The starting design was a nanobody directed at a DsrE family protein from Saccharophagus degradans. It sat against a patch of helix, strand and loop, using all three CDRs and a little framework.

Target sequence: MKWAVSLLLFISIGAWADSFKVVYHVNEPEKVKLLISSVEELLNVTPDSIIEVVVHGPGIIRLSKSDSGSSDVKALINRGVKVGACSISMLKRGLNPRLMVNGVVQLEQGGVFRVLELQKLGYYYIKI

Starting nanobody: EVQLVESGGGLVQPGGSLRLSCAASGRDANKYVMGWYRQAPGKGRELVAGILIRTGRTGYADSVKGRFTISRDNAKNTLYLQMNSLRPEDTAVYYCAFWSKYSYDGPDEVYDYWGQGTLVTVSS

In silico complex, binder last:
């Protein structure tokens, strides 16, 4: 009787798999594709992970609807990844929110401050 | 809805100054950026200056840095553009604009509002 309970516990070991809270940070446009694949790889291994992406500087151009990678950005958002763009970076480039992939969040506090907020909440930090 | 009314345009000699005003009225629940765009004849609309409503941080086009200053009177919900050292290439219709932001907990829709424009002519 008690070892049957132990066997059930072995079967449910996968239910204790770790999940991570992670913030990915990128500022260079040429690295956004690598960031996307890195996030996808983490979610494939740990699908319950909570992920936020913070983009600032010139990298935000890769978040626009007109960008060739826009469908990949939308796919991340559809998987529950929060994708934020630094508002000052958008303003300097004339990128109003209508021009961004639907679901990209404007980070009015700025990208660096958003990263710091997330680290205070226990997020692991990955700079791409 | 937000309504935007520009004023202060006119004719000025090169090197002169003008101050544009934009009175904003209506609900501003999703208000994110207010700013000035301009459109010269035969050209596209371009950013001049903008201000993030929540933080007061500003951004300028390189062509106007050091000559133009954007500011906001929070009490009057009014946006200003102080234009100094005006040049003939600054001649354009100047538009006040307001942009909403995407809200994670709110509507999926992002929208913008534009005033009707005010003409600035800089000619010798």
């Amino acid at each position: 009787m008690k070892w049957a309970v132990s066997l059930l516990l072995f079967i449910s070991i996968g239910a204790w798999a770790d999940s991570f809270k992670v913030v990915y940070h990128v500022n260079e446009p040429e690295k956004v594709k690598l960031l996307i694949s890195s996030v996808e790889e983490l979610l494939n291994v740990t699908p319950d992970s909570i992920i936020e992406v913070v983009v600032h500087g010139p990298g935000i151009i890769r978040l626009s609807k007109s960008d060739s990678g826009s469908s990949d950005v939308k796919a991340l958002i559809n998987r529950g990844v929060k994708v934020g763009a630094c508002s000052i970076s958008m303003l300097k480039r004339g990128l109003n929110p209508r021009l961004m992939v639907n679901g990209v969040v404007q980070l009015e506090q700025g990208g660096v401050f958003r990263v710091l907020e997330l680290q205070k909440l226990g997020y692991y930090y990955i700079k791409i | 809805e937000v309504q935007l009314v520009e004023s202060g345009g006119g004719l000025v000699q090169p090197g002169g100054s003008l101050r544009l005003s934009c009175a904003a009225s209506g609900r501003d629940a999703n208000k994110y950026v207010m700013g000035w765009y301009r459109q010269a004849p035969g050209k596209g609309r371009e950013l001049v200056a903008g201000i993030l409503i929540r933080t007061g941080r500003t951004g300028y086009a390189d062509s106007v840095k050091g000559r133009f200053t954007i500011s906001r009177d929070n009490a009057k919900n009014t946006l200003y553009l102080q234009m100094n050292s005006l040049r003939p290439e600054d001649t354009a219709v100047y538009y006040c604009a307001f942009w909403s932001k995407y809200s994670y907990d709110g509507p999926d829709e992002v929208y913008d509002y534009w005033g009707q424009g005010t003409l600035v002519t800089v000619s010798s």

Residues are numbered sequentially along each chain, not by an antibody scheme. The binder's CDR1 placed Tyr32 against target Ser87 and Pro97, and CDR2 leaned on target Ile88 and Glu108. CDR3 made the most varied contacts, reaching from target Lys82 across to Arg98.

Every structure and outcome here was computed, with effects drawn from comparing predicted interfaces, and nothing was measured. Each trial edited the baseline, meaning the best binder up to that point.

Trial 1 made two CDR3 edits, Tyr102Val and Asp105Glu. Tyr102 had rested on target Gly103 and Val105, with a backbone hydrogen bond to Gln106, while Asp105 had no lasting contact. When the pair was modeled, the complex was stabilized, and this became the baseline. Val102 kept those contacts and added target Val104, and binder Tyr104 gained a hydrogen bond to target Glu52. Valine favors an extended backbone and may have suited the neighboring target strand, though Glu105, which made no steady contact, could also have contributed.

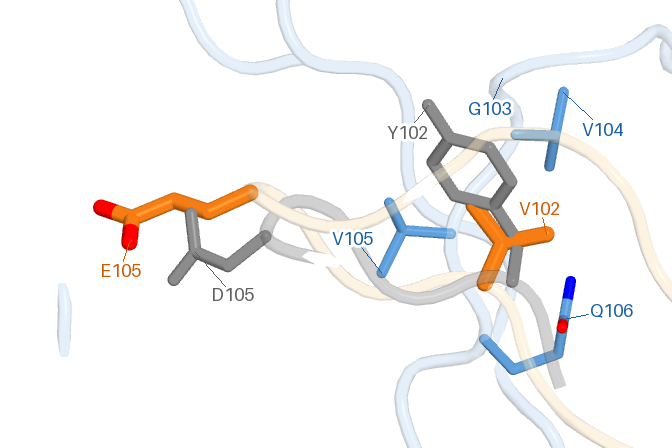
Tyr102Val and Asp105Glu near target Gly103 to Gln106, with old side chains gray, new ones orange and target residues blue. Throughout, dashed lines are the polar contacts of just the one model drawn; some don't hold up in repeat predictions, and the text doesn't count them.

Trial 2 combined Tyr32Arg, Leu52Val and Tyr104Trp. Tyr32 had touched target Ser87, Pro97, Gln106 and Glu108; Leu52, target Ser87 and Leu91; and Tyr104, target Glu52, Lys82 and Val105. What these edits produced was much weaker predicted binding, with no reliable placement on the target. Removing two tyrosine hydroxyls and shortening a hydrophobic side chain may have disturbed too many supports at once.

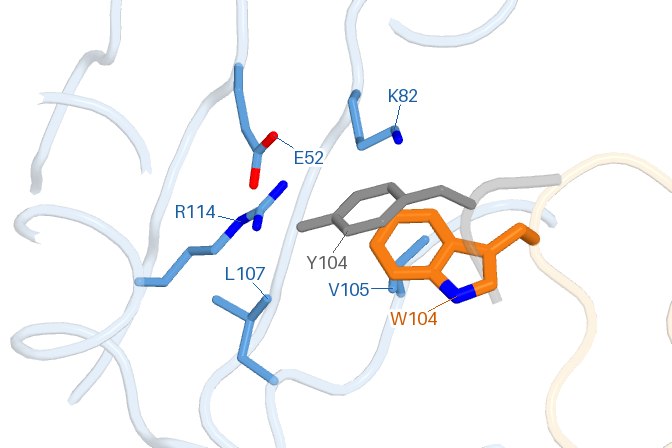
Tyr104Trp with target Glu52, Lys82, Val105, Leu107 and Arg114.

Trial 3 paired Glu109Asp with Tyr111Lys. Glu109 had no steady partner, and Tyr111 only grazed target Arg98. Against the baseline, the pair sharply lowered predicted affinity and left the binding position uncertain. Such sparse original contacts did not explain the loss.

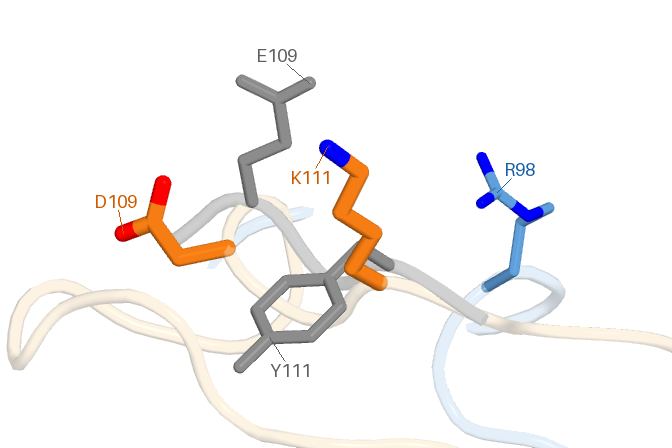
Tyr111Lys and Glu109Asp, laid onto the earlier design's pose, near target Arg98.

Trial 4 brought together Trp99Phe, Lys101Pro and Tyr111Lys. Trp99 had lain on target Asn96 and Pro97, Lys101 had formed a salt bridge with target Glu108, and Tyr111 had brushed target Arg98. This variant was expected to bind more strongly, and all three edits entered the baseline. Phe99 extended its packing to Arg98, while Pro101 gave up the salt bridge and Lys111 stayed peripheral. Binder Tyr37 gained a hydrogen bond to target Asn96, and binder Tyr104 gained one to the backbone of target Gly84. A smaller ring and a stiffer loop may have seated CDR3 better. Lys111 was evidently tolerable in this company.

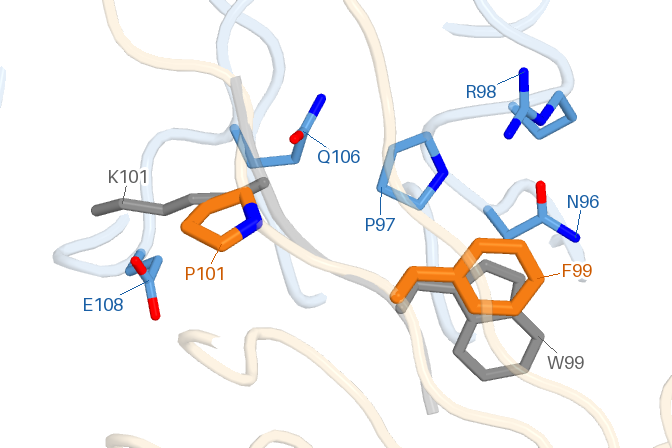
Trp99Phe and Lys101Pro with target Asn96, Pro97, Arg98, Gln106 and Glu108.

Trial 5 introduced Ala29Pro, Ser100Thr and Ser103Thr. Ala29 had no regular contact, Ser100 skimmed target Pro97 and Gln106, and Ser103 skimmed target Val105. The edits compromised predicted affinity. The new side chains still made little or no contact, and binder Tyr37 lost its bond to target Asn96, although CDR3 gained contacts elsewhere. Proline and branched threonine restrict the backbone, so the cost may have come through loop shape.

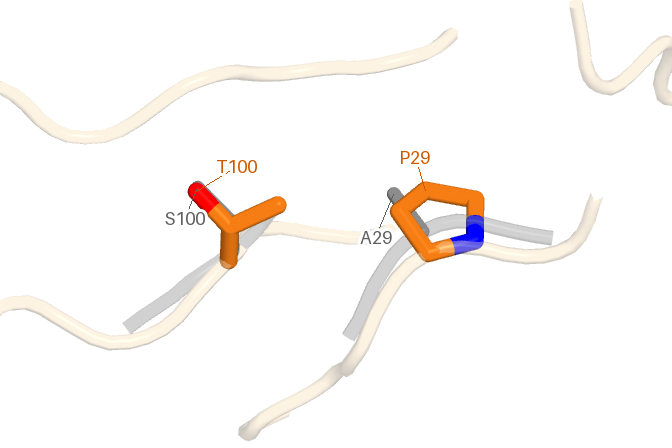
Ser100Thr and Ala29Pro, with no target residue near enough to draw.

Trial 6 took just Ala29Pro and Ser103Thr, at the free CDR1 position and the serine bordering target Val105. When these were modeled, the complex was strongly destabilized. Neither gained a contact, and binder Tyr104 lost its hold on target Val83 and Gly84, perhaps displaced by its newly branched neighbor. Comparison with trial 5 suggested that Thr100 had softened the damage there.

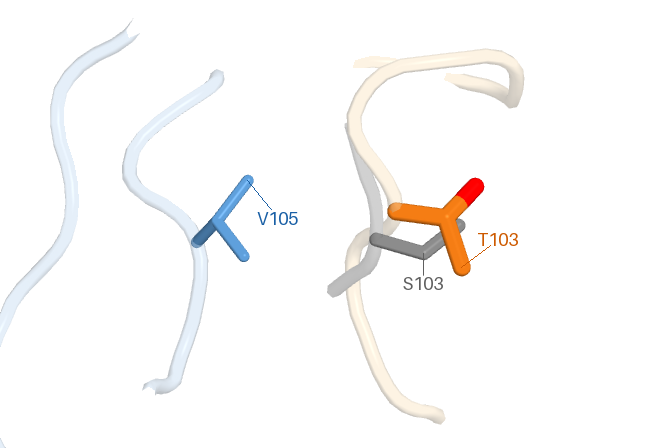
Ser103Thr beside target Val105.

Trial 7 combined Ser103Thr, Gly106Asn and Glu109Asp. Of the old residues, only Ser103 reached the target, lightly, at Val105. The predicted result was weaker binding. The edited positions gained nothing, but binder Tyr32 came away from target Ser87, Pro97 and Gln106, while CDR2 formed backbone-mediated hydrogen bonds with target Glu108. The binder seemed to have shifted, making a poor trade of aromatic packing for polar contacts.

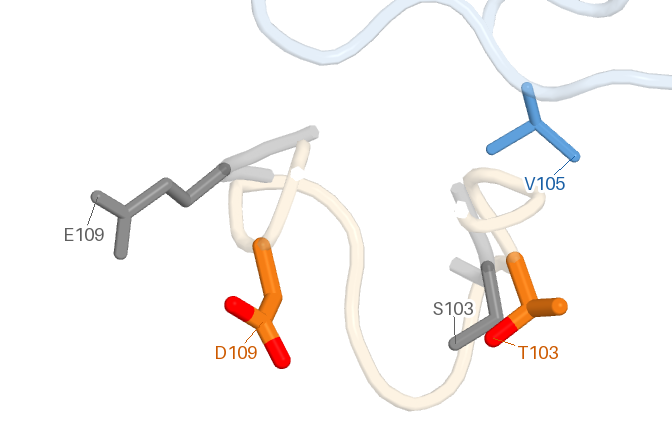
Ser103Thr and Glu109Asp, with target Val105.

Trial 8 paired Ser100Thr and Glu109Asp, changing the serine at the fringe of target Pro97 and Gln106 and the unengaged glutamate. Relative to the baseline, this lowered predicted affinity. Thr100 only grazed Pro97, Asp109 remained unengaged, and Tyr32 lost the same three contacts. That shift therefore did not require Thr103.

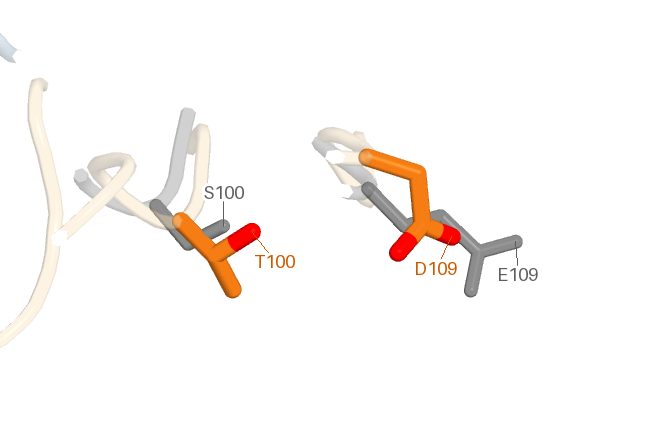
Ser100Thr and Glu109Asp, with no target residue close enough to show.

Trial 9 joined Ser103Thr, next to target Val105, with Glu109Asp, at a position without a steady partner. The variant was expected to bind far more weakly than the baseline. Again the edited residues gained nothing and Tyr32 lost its packing. Three successive variants carrying Asp109 had now shared that loss, hinting at an indirect role for the glutamate. The contacts did not reveal why trial 7, with Asn106 added, had fared less badly.

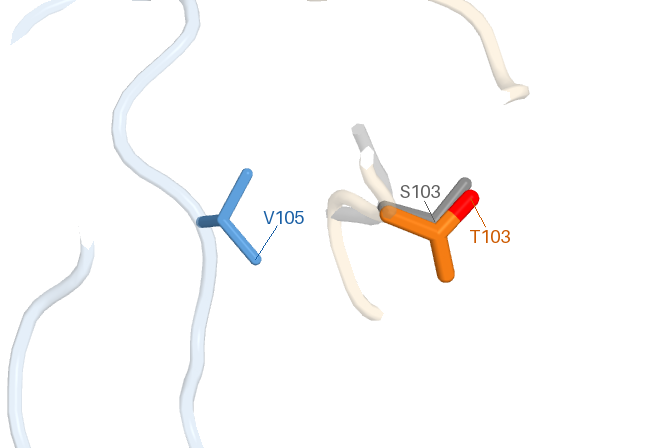
Ser103Thr and its target neighbor Val105.

Trial 10 made Tyr32His, Gly59Trp and Val102Leu. Tyr32 had spanned target Ser87, Pro97, Gln106 and Glu108, Gly59 had just met target Leu91, and Val102 had followed target Gly103, Val105 and Gln106. These edits severely compromised predicted affinity, and no dependable binding arrangement emerged. A smaller, more polar ring at 32, added bulk at 59 or altered branching at 102 could each have been responsible.

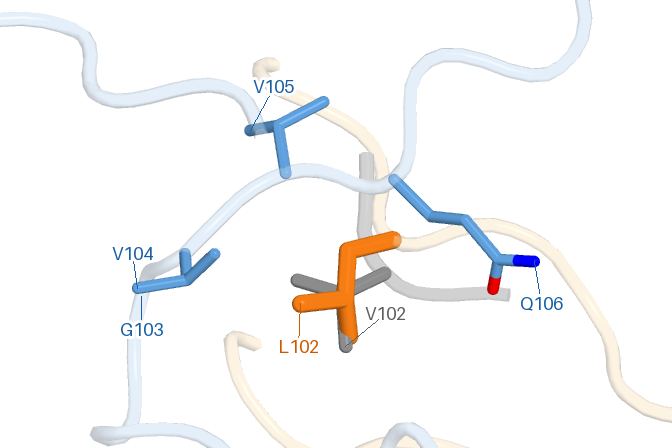
Val102Leu with target Gly103, Val104, Val105 and Gln106.

Trial 11 combined Thr58Met, Ser100Asn and Val110Trp. Thr58 had brushed target Ile88 and Leu91, and Ser100 target Pro97 and Gln106. Val110 had nestled against target Pro97 and Arg98, with a backbone hydrogen bond to the latter. In the model, the complex was greatly destabilized and the binder could not be placed with confidence. All three replacements were larger, so crowding was plausible, particularly at the closely packed position 110.

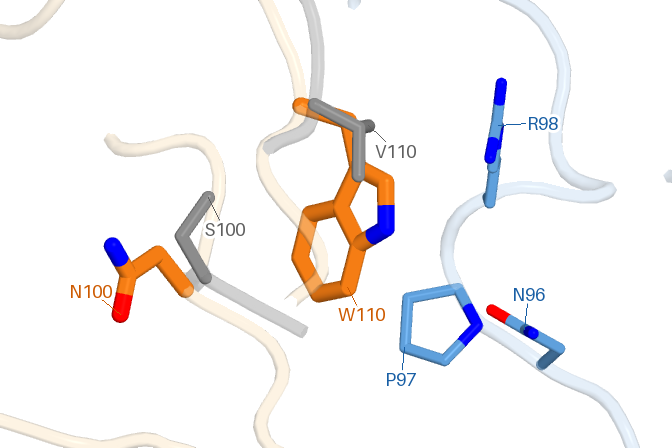
Val110Trp and Ser100Asn with target Asn96, Pro97 and Arg98.

Trial 12 paired Ile53Val with Ser100Thr. Ile53 had no persistent contact, and Ser100 lay at the edge of target Pro97 and Gln106. What followed was much weaker predicted binding. Val53 grazed target Glu108, Thr100 lost steady contact, and the bond from binder Tyr37 to target Asn96 disappeared. These small changes did not readily account for so large a drop.

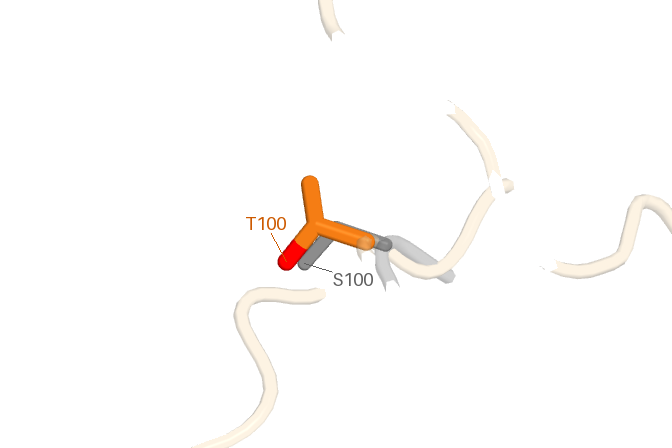
Ser100Thr, with no target residue within drawing range.

Trial 13 made Tyr32Ala and Gly59Ile, replacing the ring that bridged four target residues and the glycine beside target Leu91. Compared with the baseline, predicted affinity fell steeply. Ala32 retained only a glancing contact with target Glu108. Ile59 packed against target Ile88, Leu91 and Lys92, but binder Tyr37, Leu47 and Leu52 each lost a contact. New packing on the helix apparently could not make up for the missing ring, or itself pushed the binder aside.

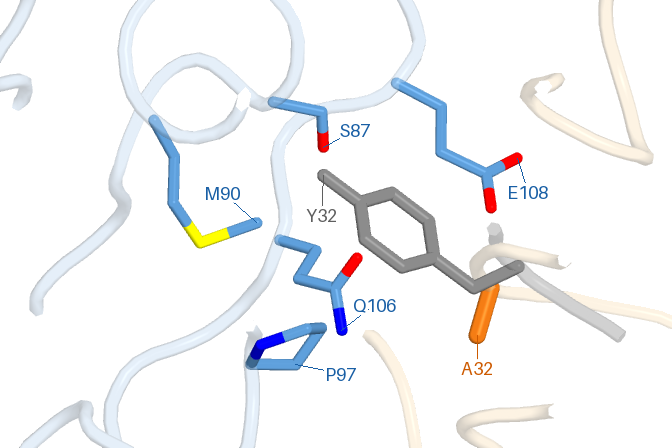
Tyr32Ala with target Ser87, Met90, Pro97, Gln106 and Glu108.

Trial 14 combined Arg57Tyr and Phe99Val. Arg57 had leaned on target Ile88, and Phe99 had covered target Asn96, Pro97 and Arg98. The variant was predicted to bind much more weakly. Tyr57 added target Leu91, but Val99 reached only Pro97. Valine was probably too small to cover that stretch, although the two edits were not separated.

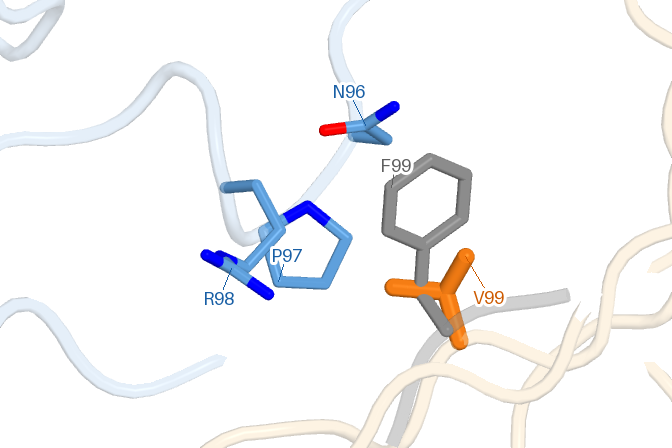
Phe99Val with target Asn96, Pro97 and Arg98.

Trial 15 restored two starting residues through Pro101Lys and Val102Tyr. Pro101 had lightly met target Gln106 and Glu108, and Val102 had packed on target Gly103 and Val105. The reversal badly compromised predicted affinity, leaving no trustworthy pose. Since both residues had been accommodated in the starting design, their fit probably depended on the rest of CDR3.

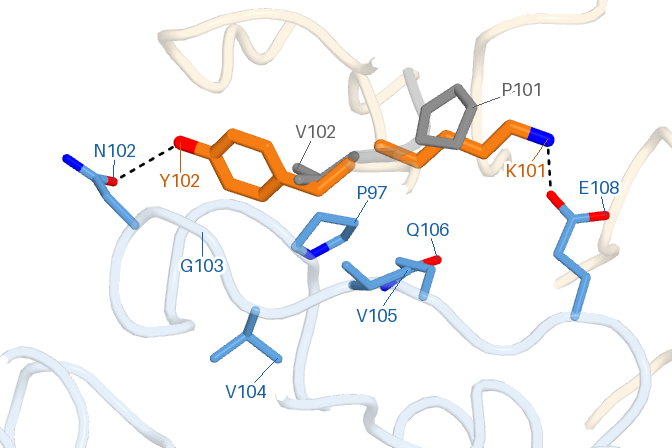
Val102Tyr and Pro101Lys with target Pro97, Asn102 to Gln106, and Glu108.

Trial 16 introduced Lys31Ile, Val33Asn and Ser103Thr. Lys31 had no steady contact, Val33 skirted target Leu91 and Pro97, and Ser103 skirted target Val105. When these were modeled, the complex was heavily destabilized. Ile31 and Thr103 gained nothing. Asn33 hydrogen bonded to target Gln106 and Glu108, but Tyr32 again lost three contacts, this time with Glu109 intact. New polar bonds once more seemed a poor substitute for that ring's packing.

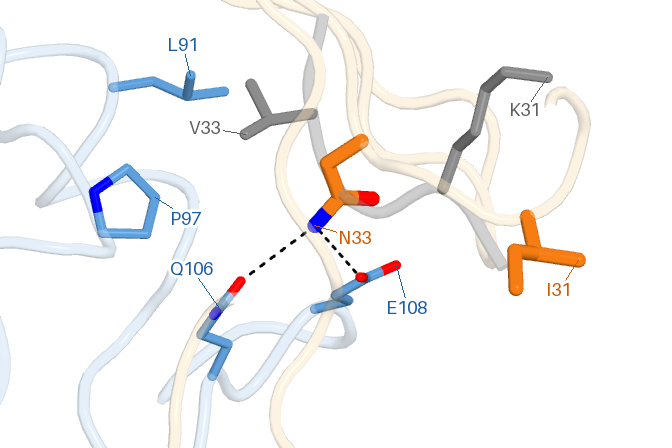
Val33Asn and Lys31Ile with target Leu91, Pro97, Gln106 and Glu108.

Trial 17 paired Arg57Ile with Val110Ile. Arg57 had touched target Ile88, and Val110 had held target Pro97 and Arg98. The edits produced far weaker predicted binding. Both isoleucines kept the packing, but the backbone hydrogen bond from position 110 to Arg98 vanished, as did the bond from binder Tyr37 to target Asn96. One extra carbon may have pried the loop away, though losing the charge at 57 could also have mattered.

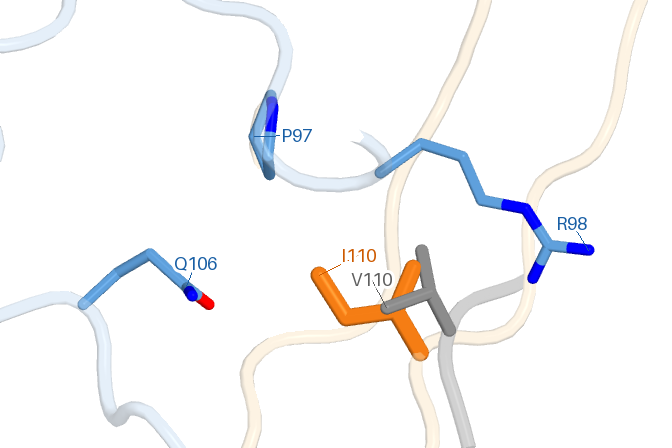
Val110Ile with target Pro97, Arg98 and Gln106.

Trial 18 combined Val102Tyr and Asp108Leu. Val102 had run alongside target Gly103 to Gln106, while Asp108 had formed a salt bridge with target Lys74 and touched target Asn102 and Gly103. Against the baseline, the pair greatly lowered predicted affinity, and the model found no convincing placement. Leucine could not replace the charge pairing, and tyrosine may again have fitted poorly in the edited loop.

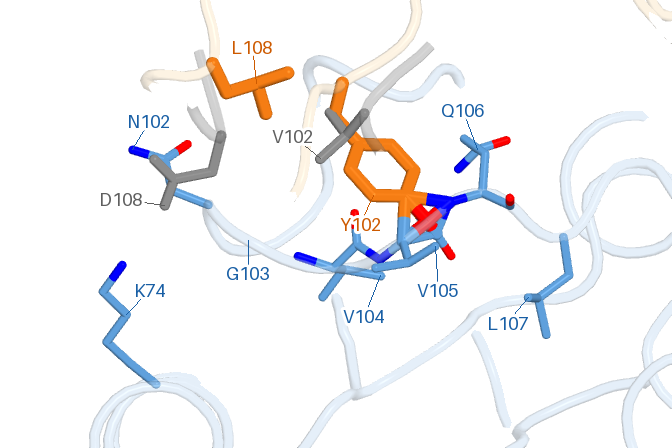
Val102Tyr and Asp108Leu with target Lys74 and Asn102 to Leu107.

The best design overall came from trial 4 and carried Trp99Phe, Lys101Pro, Tyr102Val, Asp105Glu and Tyr111Lys, all in CDR3. It was predicted to bind far better than the start, with moderate confidence in its interface.

Final nanobody: EVQLVESGGGLVQPGGSLRLSCAASGRDANKYVMGWYRQAPGKGRELVAGILIRTGRTGYADSVKGRFTISRDNAKNTLYLQMNSLRPEDTAVYYCAFFSPVSYEGPDEVKDYWGQGTLVTVSS

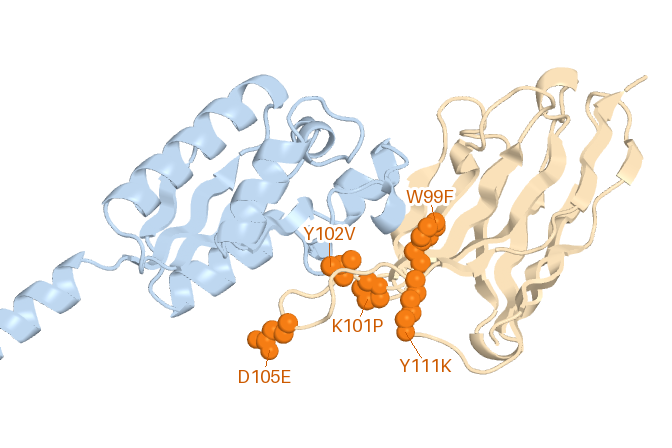
The whole final complex, with the target pale blue, the binder pale orange and side chains that differ from the start as orange spheres.

Edits always came in groups, so the preferences at single positions remained inferences. The predictions favored aromatic rings at three binder positions: Tyr32 across target Ser87, Pro97, Gln106 and Glu108, Phe99 over target Asn96 to Arg98, and Tyr104 hydrogen bonding to target Glu52 and Gly84. They favored compact valines at 102 and 110, where the binder's backbone bonded to target Gln106 and Arg98, along with proline at 101. Around these, binder Asp108 and Asp112 paired with target Lys74 and Arg98, Leu52 supplied hydrophobic packing on target Ile88 and Leu91, and Tyr37 bonded to target Asn96.

The same predictions argued against shrinking the rings at 32 and 99, enlarging either valine, or adding bulk at 59. They also disfavored variants with threonine at 100 or 103 or aspartate at 109, modest as those edits looked. Above all, they favored keeping the central rings seated over gaining contacts around them.